# Reading a Binder Against a Bacteriocin Transport Accessory Protein

A phenylalanine wedged between cysteines, in the stretch CPFC, is the most distinctive feature of this site. It offers a binder a greasy, aromatic surface, with a proline beside it and polar loops nearby. The target is a bacteriocin transport accessory protein from Carnobacteriaceae, possibly one domain of it.

Target sequence: MSVSPQEFLQLAESFNEVTPEKAEELLEAGQGSIVFVGRETCPFCCQFIPRLHQVAQDQDLTINFLHSQHPDYLEAISDFREKYEVPTVPALLYSDDSTDGVKSVSDSSMSEADIKSFINL

The phenylalanine is F44 and its neighbor is P43. Around them lie R39, the loop P87 to P90, and the loop S106 to S109. The binder is a minibinder of three helices, and its starting version is the first running best.

Starting binder: NMSMEERLKRAYELKELFEKSGLSGAQEREMMQLYQILHKYYKDNGMKEELAELKEAFAYIFV

Backbone model:
Amino acid sequence: MSVSPQEFLQLAESFNEVTPEKAEELLEAGQGSIVFVGRETCPFCCQFIPRLHQVAQDQDLTINFLHSQHPDYLEAISDFREKYEVPTVPALLYSDDSTDGVKSVSDSSMSEADIKSFINL
Amino acid sequence: NMSMEERLKRAYELKELFEKSGLSGAQEREMMQLYQILHKYYKDNGMKEELAELKEAFAYIFV
Repeated sequence: MSVSPQEFLQLAESFNEVTPEKAEELLEAGQGSIVFVGRETCPFCCQFIPRLHQVAQDQDLTINFLHSQHPDYLEAISDFREKYEVPTVPALLYSDDSTDGVKSVSDSSMSEADIKSFINL
Repeated sequence: NMSMEERLKRAYELKELFEKSGLSGAQEREMMQLYQILHKYYKDNGMKEELAELKEAFAYIFV
């Protein structure tokens, strides 16, 4: 089920909003950080966020949210997305000891189970 | 099975359908997957004009 842009923003308030620099720092540390890239004006992001939010609530996870069009960081967001091969939103990025670097996926149709599997749960 | 030209045509067909009536979940996934394949192909082959056109056309949807 998709949400409105206003509902997207309400759900995203429970996430930890980060800059592109902070997102990269967290992912490169390889300590189980989860980064979500998206925006409320993207219909596929509005389809995806309620499932992501539900997983985060059920598993007591911190989601680090990188707004894909934050006006202060447009070029840095572009550089981040190029580095991690994120051509579309919504996207998830994840890294831990087992991932051999940073993995990413851009698939708005992921179920809650798919999301958990992607982040090694 | 599909050529890149066929993929581009299909991606634009799905974009038009999205704008007219919306897409099913399967069609949304298909459009996103086609875009990702085309994006990688144009980037890997240095096709900068084609990549720029693709990105501009789909910018408001999921870029």

Every structure and every binding effect described here is computed; nothing has been measured.

## E28→D

Binder residue E28, on helix 2, lies against target F44 and hydrogen-bonds to target Q47. The substitution keeps the negative charge but shortens the side chain. After E28→D, does the binder bind the target more or less avidly?

Prediction: less avidly, it seems. The running best stays as it is. The model finds no reliable placement for D28, so no new contacts can be read. The shorter side chain may reach F44 and Q47 less well.

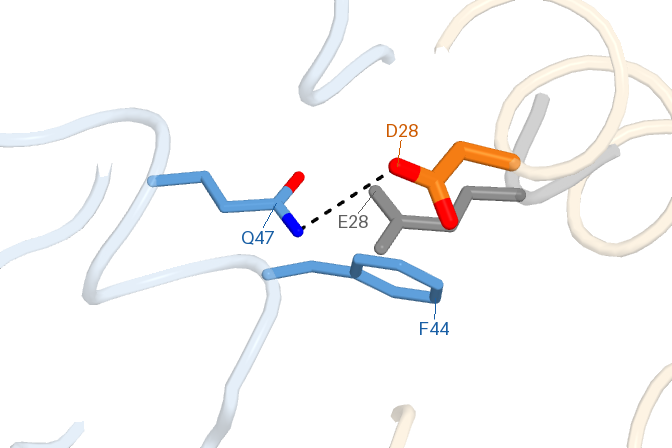
Close-up of E28→D with target residues F44 and Q47; the old side chain is gray, the new one orange and the target blue. These views use one predicted model apiece and draw its polar contacts as dashes; the description keeps to bonds found in a majority of the models.

## R29→I with Y60→F

R29, on helix 2, only grazes target S109. Y60, on helix 3, hydrogen-bonds to target R39 through its backbone. What is the net effect on binding when the running best is altered to give the R29→I, Y60→F variant?

Prediction: a large net loss in binding, so neither substitution is kept. The pose is unreliable. Isoleucine removes a positive charge, but the contacts don't explain so large a drop, nor show which substitution causes it.

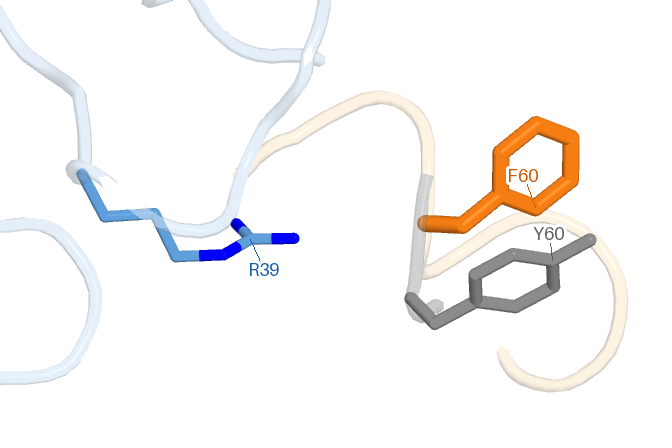
Close-up of Y60→F, laid onto the earlier design's pose, with target residue R39.

## Y35→R

Y35, on helix 2, rests its aromatic ring on target P87 and T88. Arginine is long and positively charged. If we make Y35→R, do we lose affinity?

Prediction: yes, affinity falls, and by a wide margin. The running best is unchanged. No dependable pose emerges for R35. A likely reason is that a charged group replaces an aromatic ring suited to packing on proline.

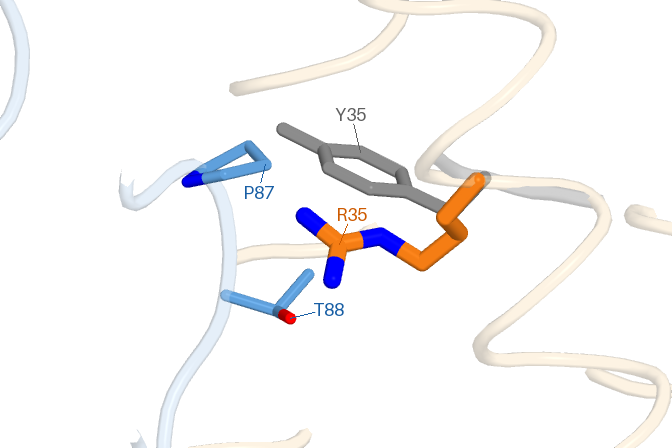
Close-up of Y35→R, laid onto the earlier design's pose, with target residues P87 and T88.

## I61→L with F62→M

I61, at the end of helix 3, brushes target R39, C42, P43 and F44. F62, in the loop that follows, packs on F44 and T88 and pairs backbone to backbone with V89. Where does the I61→L, F62→M variant land relative to the running best?

Prediction: far above it, and it becomes the new running best. L61 now packs firmly on P43. M62 keeps F44 and the V89 pairing but gives up T88. Elsewhere, binder F18 reaches F44, E28 hydrogen-bonds to S108, and R29 packs on D107. The flexible methionine may let neighbors settle around F44, though the two substitutions share any credit.

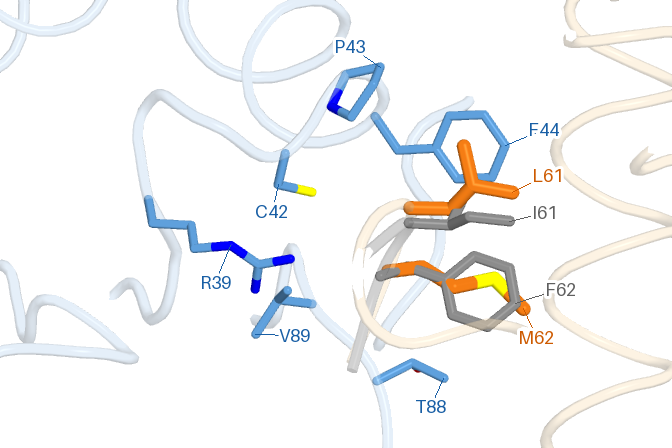
Close-up of I61→L and F62→M with target residues R39, C42, P43, F44, T88 and V89.

## M62→W

M62 now packs on target F44 while its backbone pairs with V89. Tryptophan is much bulkier. After M62→W, does the binder bind the target more or less avidly?

Prediction: far less avidly, it seems, and M62 stays. The model gives no trustworthy position for W62. The large, rigid ring system is probably too big for the space methionine fills.

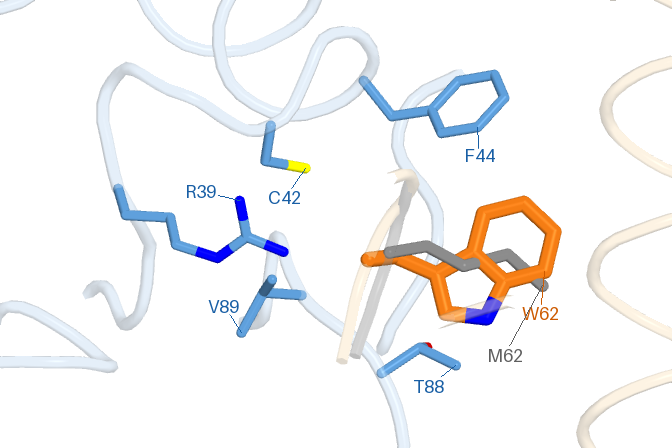
Close-up of M62→W with target residues R39, C42, F44, T88 and V89.

## E28→Q

E28 packs on target F44 and hydrogen-bonds to S108. Glutamine is nearly the same size but carries no charge. What is the net effect on binding when the running best is altered to give the E28→Q variant?

Prediction: a clear net gain in binding, and Q28 is carried forward. It still packs on F44, while its hydrogen bond now goes to Q47. An uncharged amide plausibly suits these polar, uncharged partners better than a carboxylate does.

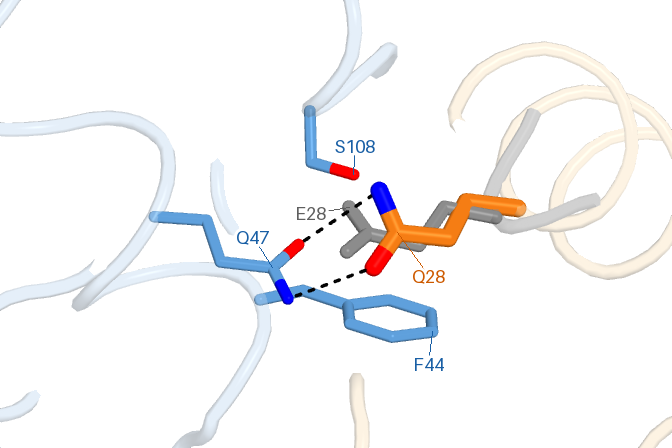
Close-up of E28→Q with target residues F44, Q47 and S108.

## R29→W with K43→R

R29 packs on target D107 and S109, forming a salt bridge with D107 and a hydrogen bond to S109. K43, also on helix 2, forms a salt bridge with target E82. If we make R29→W and K43→R, do we lose affinity?

Prediction: yes, affinity falls steeply, and both substitutions are dropped. Neither new residue has a dependable pose. Tryptophan cannot form a salt bridge with D107, which may matter; arginine at 43 keeps its charge, but its share in the loss is unknown.

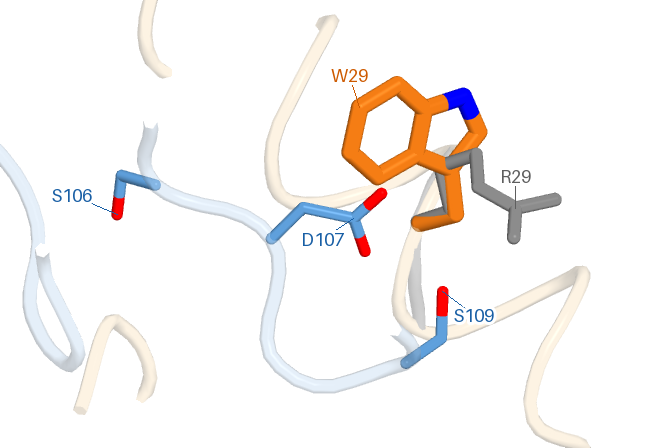
Close-up of R29→W, laid onto the earlier design's pose, with target residues S106, D107 and S109.

## M31→I with L34→N

M31, on helix 2, packs on target F44. L34, on the same helix, has no lasting contact with the target. Where does the M31→I, L34→N variant land relative to the running best?

Prediction: clearly above it, so I31 and N34 join the running best. I31 still packs on F44, and N34 still makes no steady contact. Binder L23 and L61 now reach F44 as well. That fuller greasy cover may help, but the pair cannot be untangled.

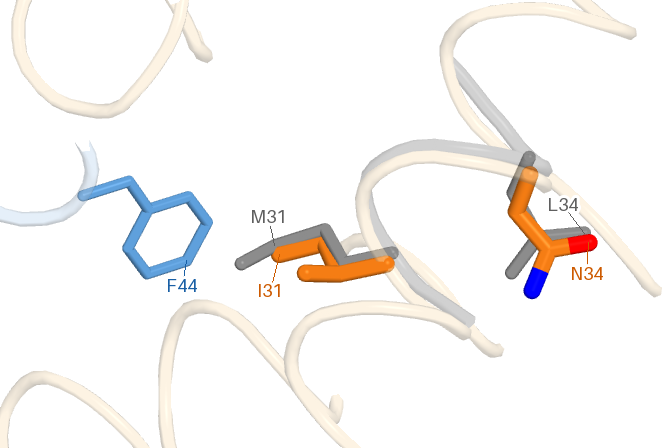
Close-up of M31→I and L34→N with target residue F44.

## G25→Q with Q36→S

G25, near the start of helix 2, barely meets target S109. Q36, further along, hydrogen-bonds to T88 and, through its side chain, to the backbone of S106. After G25→Q and Q36→S, does the binder bind the target more or less avidly?

Prediction: far less avidly, it seems. The running best stands. The pose is unreliable, so the reason is tentative: serine is shorter than glutamine and may not reach both partners. The added bulk at 25 could also contribute.

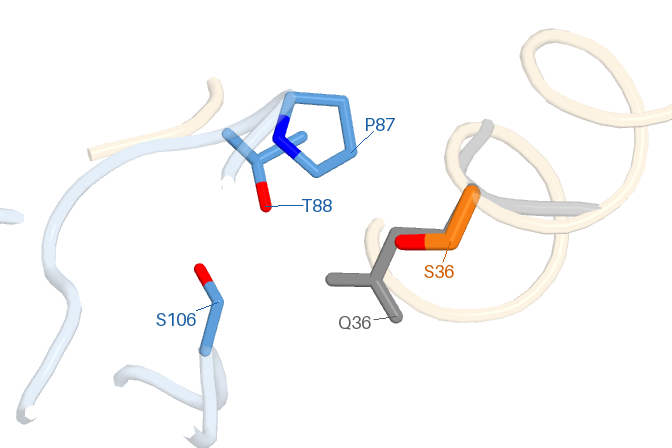
Close-up of Q36→S, laid onto the earlier design's pose, with target residues P87, T88 and S106.

## M62→F

This substitution restores the starting residue at 62, now in the improved background. M62 packs on target F44 and pairs with the V89 backbone. What is the net effect on binding when the running best is altered to give the M62→F variant?

Prediction: a net loss in binding, and M62 is retained. F62 touches both F44 and T88 and keeps the V89 pairing. Yet L23 leaves F44 and Y35 leaves P87. The stiffer aromatic ring may gain its own contact at its neighbors' expense.

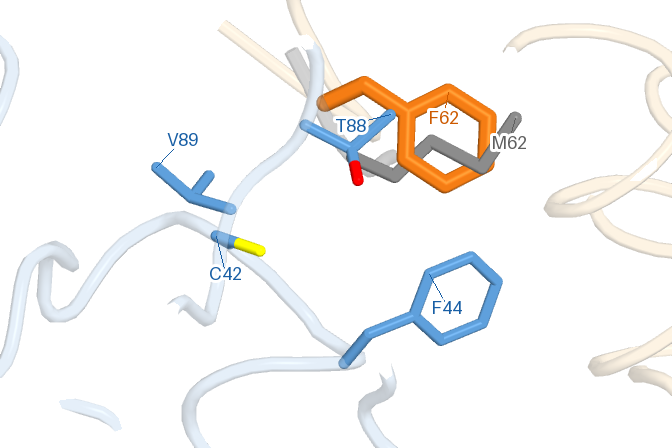
Close-up of M62→F with target residues C42, F44, T88 and V89.

## Y35→F with V63→E

Y35 packs on target P87 and T88. V63, the binder's final residue, hydrogen-bonds to R39 through its backbone. If we make Y35→F and V63→E, do we lose affinity?

Prediction: yes, affinity falls by a wide margin, and neither substitution is kept. F35 holds the same two contacts. The backbone of E63 bonds to R39, S68 and R81, while M62 bonds to R81 through its backbone and moves from F44 to T88. Losing F44 may outweigh the added polar contacts, but the fault cannot be assigned to one substitution.

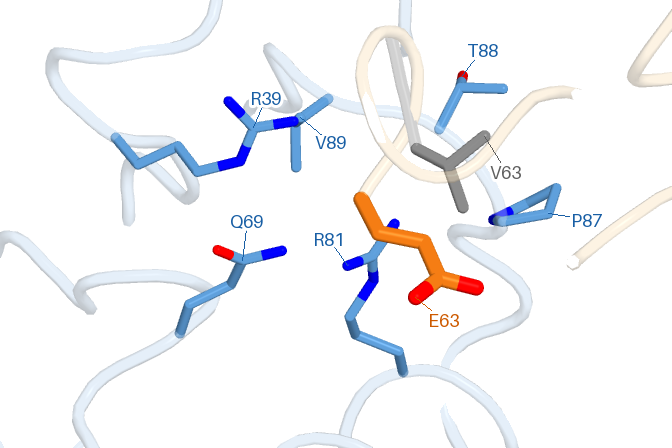
Close-up of V63→E with target residues R39, Q69, R81, P87, T88 and V89.

## Y60→V with V63→Y

The backbones of Y60 and V63 both hydrogen-bond to target R39. Where does the Y60→V, V63→Y variant land relative to the running best?

Prediction: far below it, so the running best is unchanged. V60 keeps its backbone bond to R39. Y63 shifts to S68 and R81, packing on R81 too, and M62 gains T88. Meanwhile L23 leaves F44, R29 no longer packs on D107, and M32 leaves S106. The bulky tyrosine may disturb the chain end, but valine at 60 could share the blame.

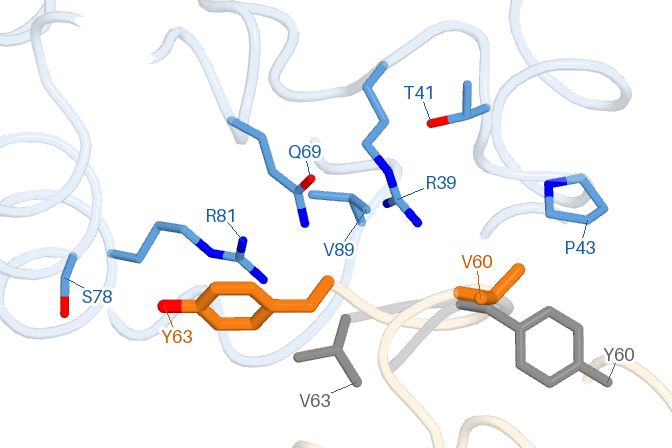
Close-up of Y60→V and V63→Y with target residues R39, T41, P43, Q69, S78, R81 and V89.

## G25→I

G25 only skims target S109, and isoleucine adds a branched, greasy side chain there. After G25→I, does the binder bind the target more or less avidly?

Prediction: far less avidly, it seems, and glycine stays. I25 also just skims S109. The changes are nearby: R29 loses both its packing and its salt bridge with D107, and M32 leaves S106. The extra bulk probably pushes these neighbors out of place.

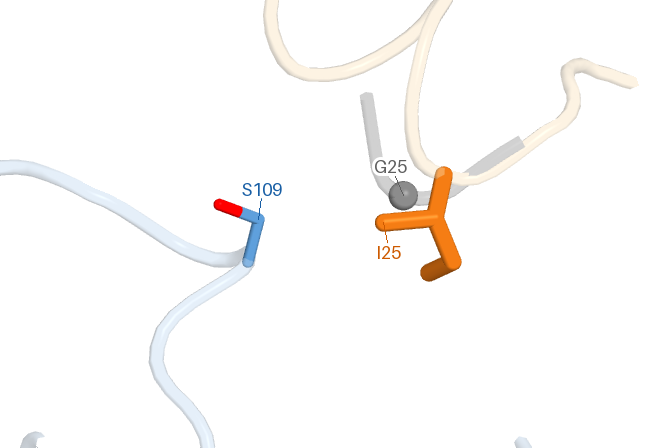
Close-up of G25→I with target residue S109.

## R29→K with M62→R

R29 packs on target D107, with a salt bridge there and a hydrogen bond to S109. M62 packs on F44 and pairs with V89. What is the net effect on binding when the running best is altered to give the R29→K, M62→R variant?

Prediction: a large net loss in binding; both original residues remain. No reliable pose is available. Lysine keeps the positive charge at 29, whereas R62 puts a charge where a greasy side chain met F44. That is a plausible cause, not an isolated one.

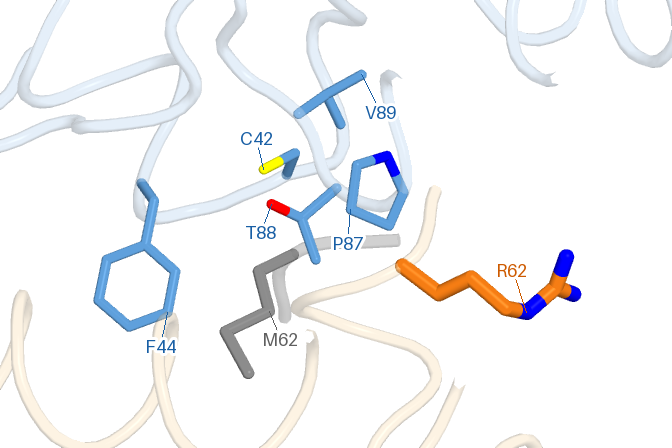
Close-up of M62→R with target residues C42, F44, P87, T88 and V89.

## M32→A with Q36→L

M32 packs on target F44, S106, D107 and S108. Q36 hydrogen-bonds to T88 and the backbone of S106. If we make M32→A and Q36→L, do we lose affinity?

Prediction: yes, affinity falls heavily, and the running best holds. A32 has no steady contact, and L36 packs on P87 instead. Y60 gains P43 and M62 gains T88, but R29 loses D107 and Y35 loses P87. Alanine is small and leucine cannot hydrogen-bond through its side chain; either could be responsible.

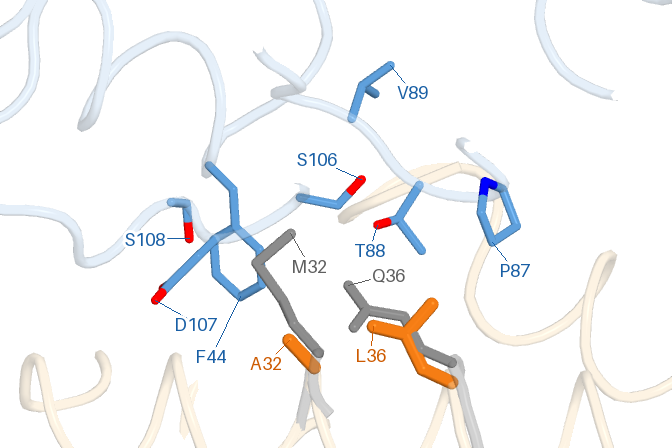
Close-up of M32→A and Q36→L with target residues F44, P87, T88, V89, S106, D107 and S108.

## A59→N with L61→K

A59, on helix 3, hydrogen-bonds to target R39 through its backbone. L61 packs on P43 and F44. Where does the A59→N, L61→K variant land relative to the running best?

Prediction: far below it, and neither substitution survives. The model offers no dependable pose. Lysine's charge is a poor match for the greasy P43 and F44 surface, a likely factor, though N59 may also contribute.

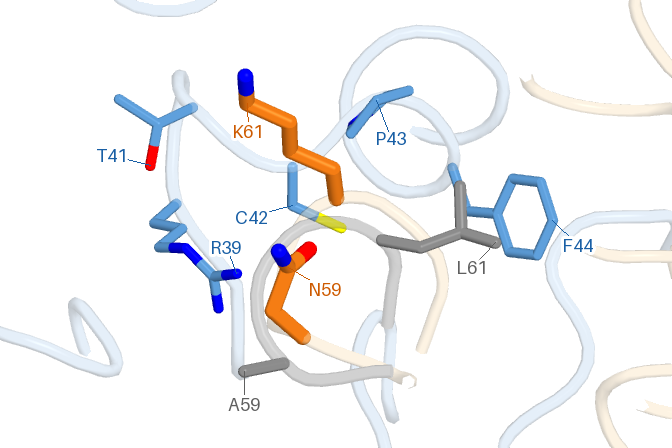
Close-up of A59→N and L61→K, laid onto the earlier design's pose, with target residues R39, T41, C42, P43 and F44.

## Q36→H with L61→I

Q36 hydrogen-bonds to target T88 and the S106 backbone; L61 packs on P43 and F44. After Q36→H and L61→I, does the binder bind the target more or less avidly?

Prediction: far less avidly, it seems, so Q36 and L61 stay. H36 bonds to T88 and packs on T88 and S106, but loses the bond to the S106 backbone. I61 merely grazes R39, C42, P43 and F44. R29 gains packing on S109 and M62 on T88, while L23 leaves F44 and R29 loses D107. Weaker packing at 61 may matter, but the pair hides its share.

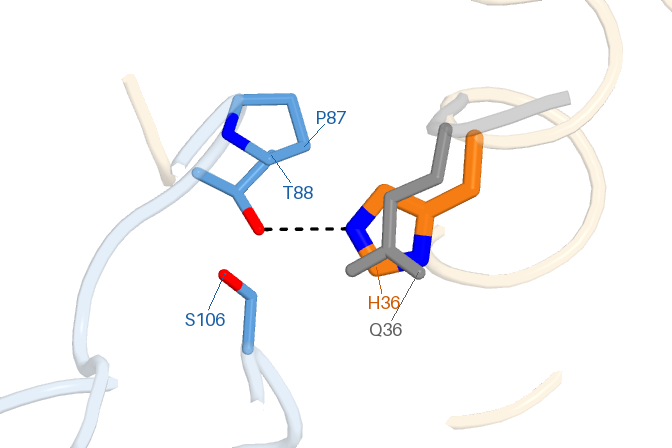
Close-up of Q36→H with target residues P87, T88 and S106.

## L61→P

L61 packs on target P43 and F44 from the end of helix 3. What is the net effect on binding when the running best is altered to give the L61→P variant?

Prediction: a large net loss in binding, and L61 is kept. P61 holds F44 but not P43, which Y60 now covers. V63 gains a backbone bond to R81, yet Y60 loses its backbone bond to R39, L23 leaves F44, and R29 stops packing on D107. Proline fits poorly within helices, so it probably disturbs the backbone here.

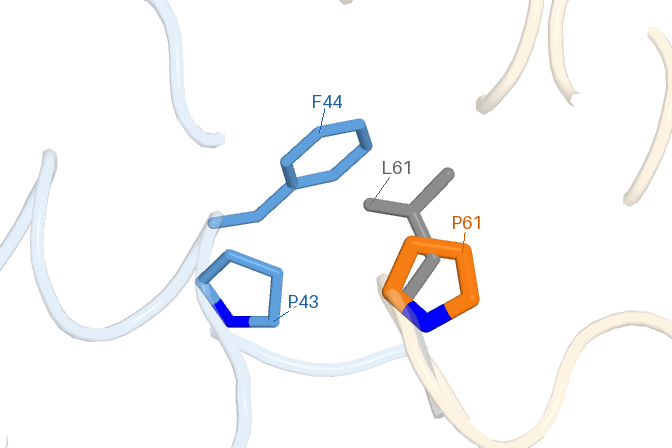
Close-up of L61→P with target residues P43 and F44.

## The overall best

The best design is the one carrying E28→Q, M31→I, L34→N, I61→L and F62→M. Its predicted binding is far better than the starting binder's, and its modelled interface is confident.

Final binder: NMSMEERLKRAYELKELFEKSGLSGAQQREIMQNYQILHKYYKDNGMKEELAELKEAFAYLMV

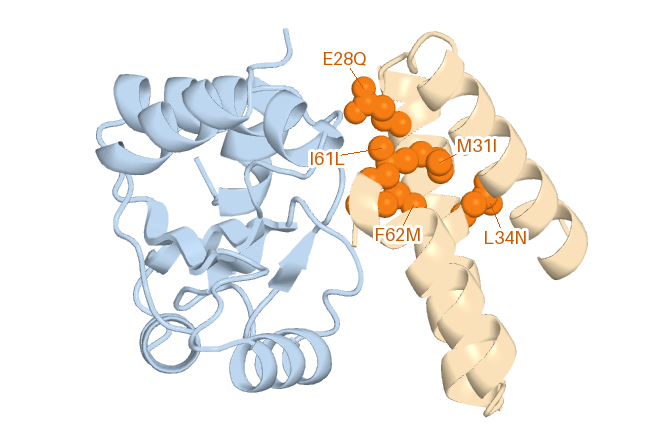
The whole final complex, with the target pale blue, the binder pale orange, and side chains that differ from the start as orange spheres.

## What this target wants from a binder

The predictions favor a greasy cluster over target F44 and P43, built from binder F18, L23, I31, M32, L61 and M62. At 61, leucine is the best choice tried; proline alone is much worse, and isoleucine and lysine fail in company. At 62, methionine beats phenylalanine and, by more, tryptophan, so avoid bulky rings there. Arginine also fares badly, though alongside another substitution.

Around that cluster, the predictions favor polar groups of the proper length. At 28, neutral glutamine beats glutamate, which beats shorter aspartate. Q36 appears to suit T88 and S106, and R29 to suit D107 and S109, but every replacement at these two positions came with a second substitution. Y35 suits P87 and T88; arginine there is strongly disfavored, while phenylalanine remains unresolved.

Keep G25 small, since isoleucine alone costs much of the predicted binding. Treat the end of the chain with care: the backbones of A59, Y60 and V63 hold R39, and M62 pairs with V89. Finally, judge a substitution by its neighbors too, because a new contact often comes with the loss of others.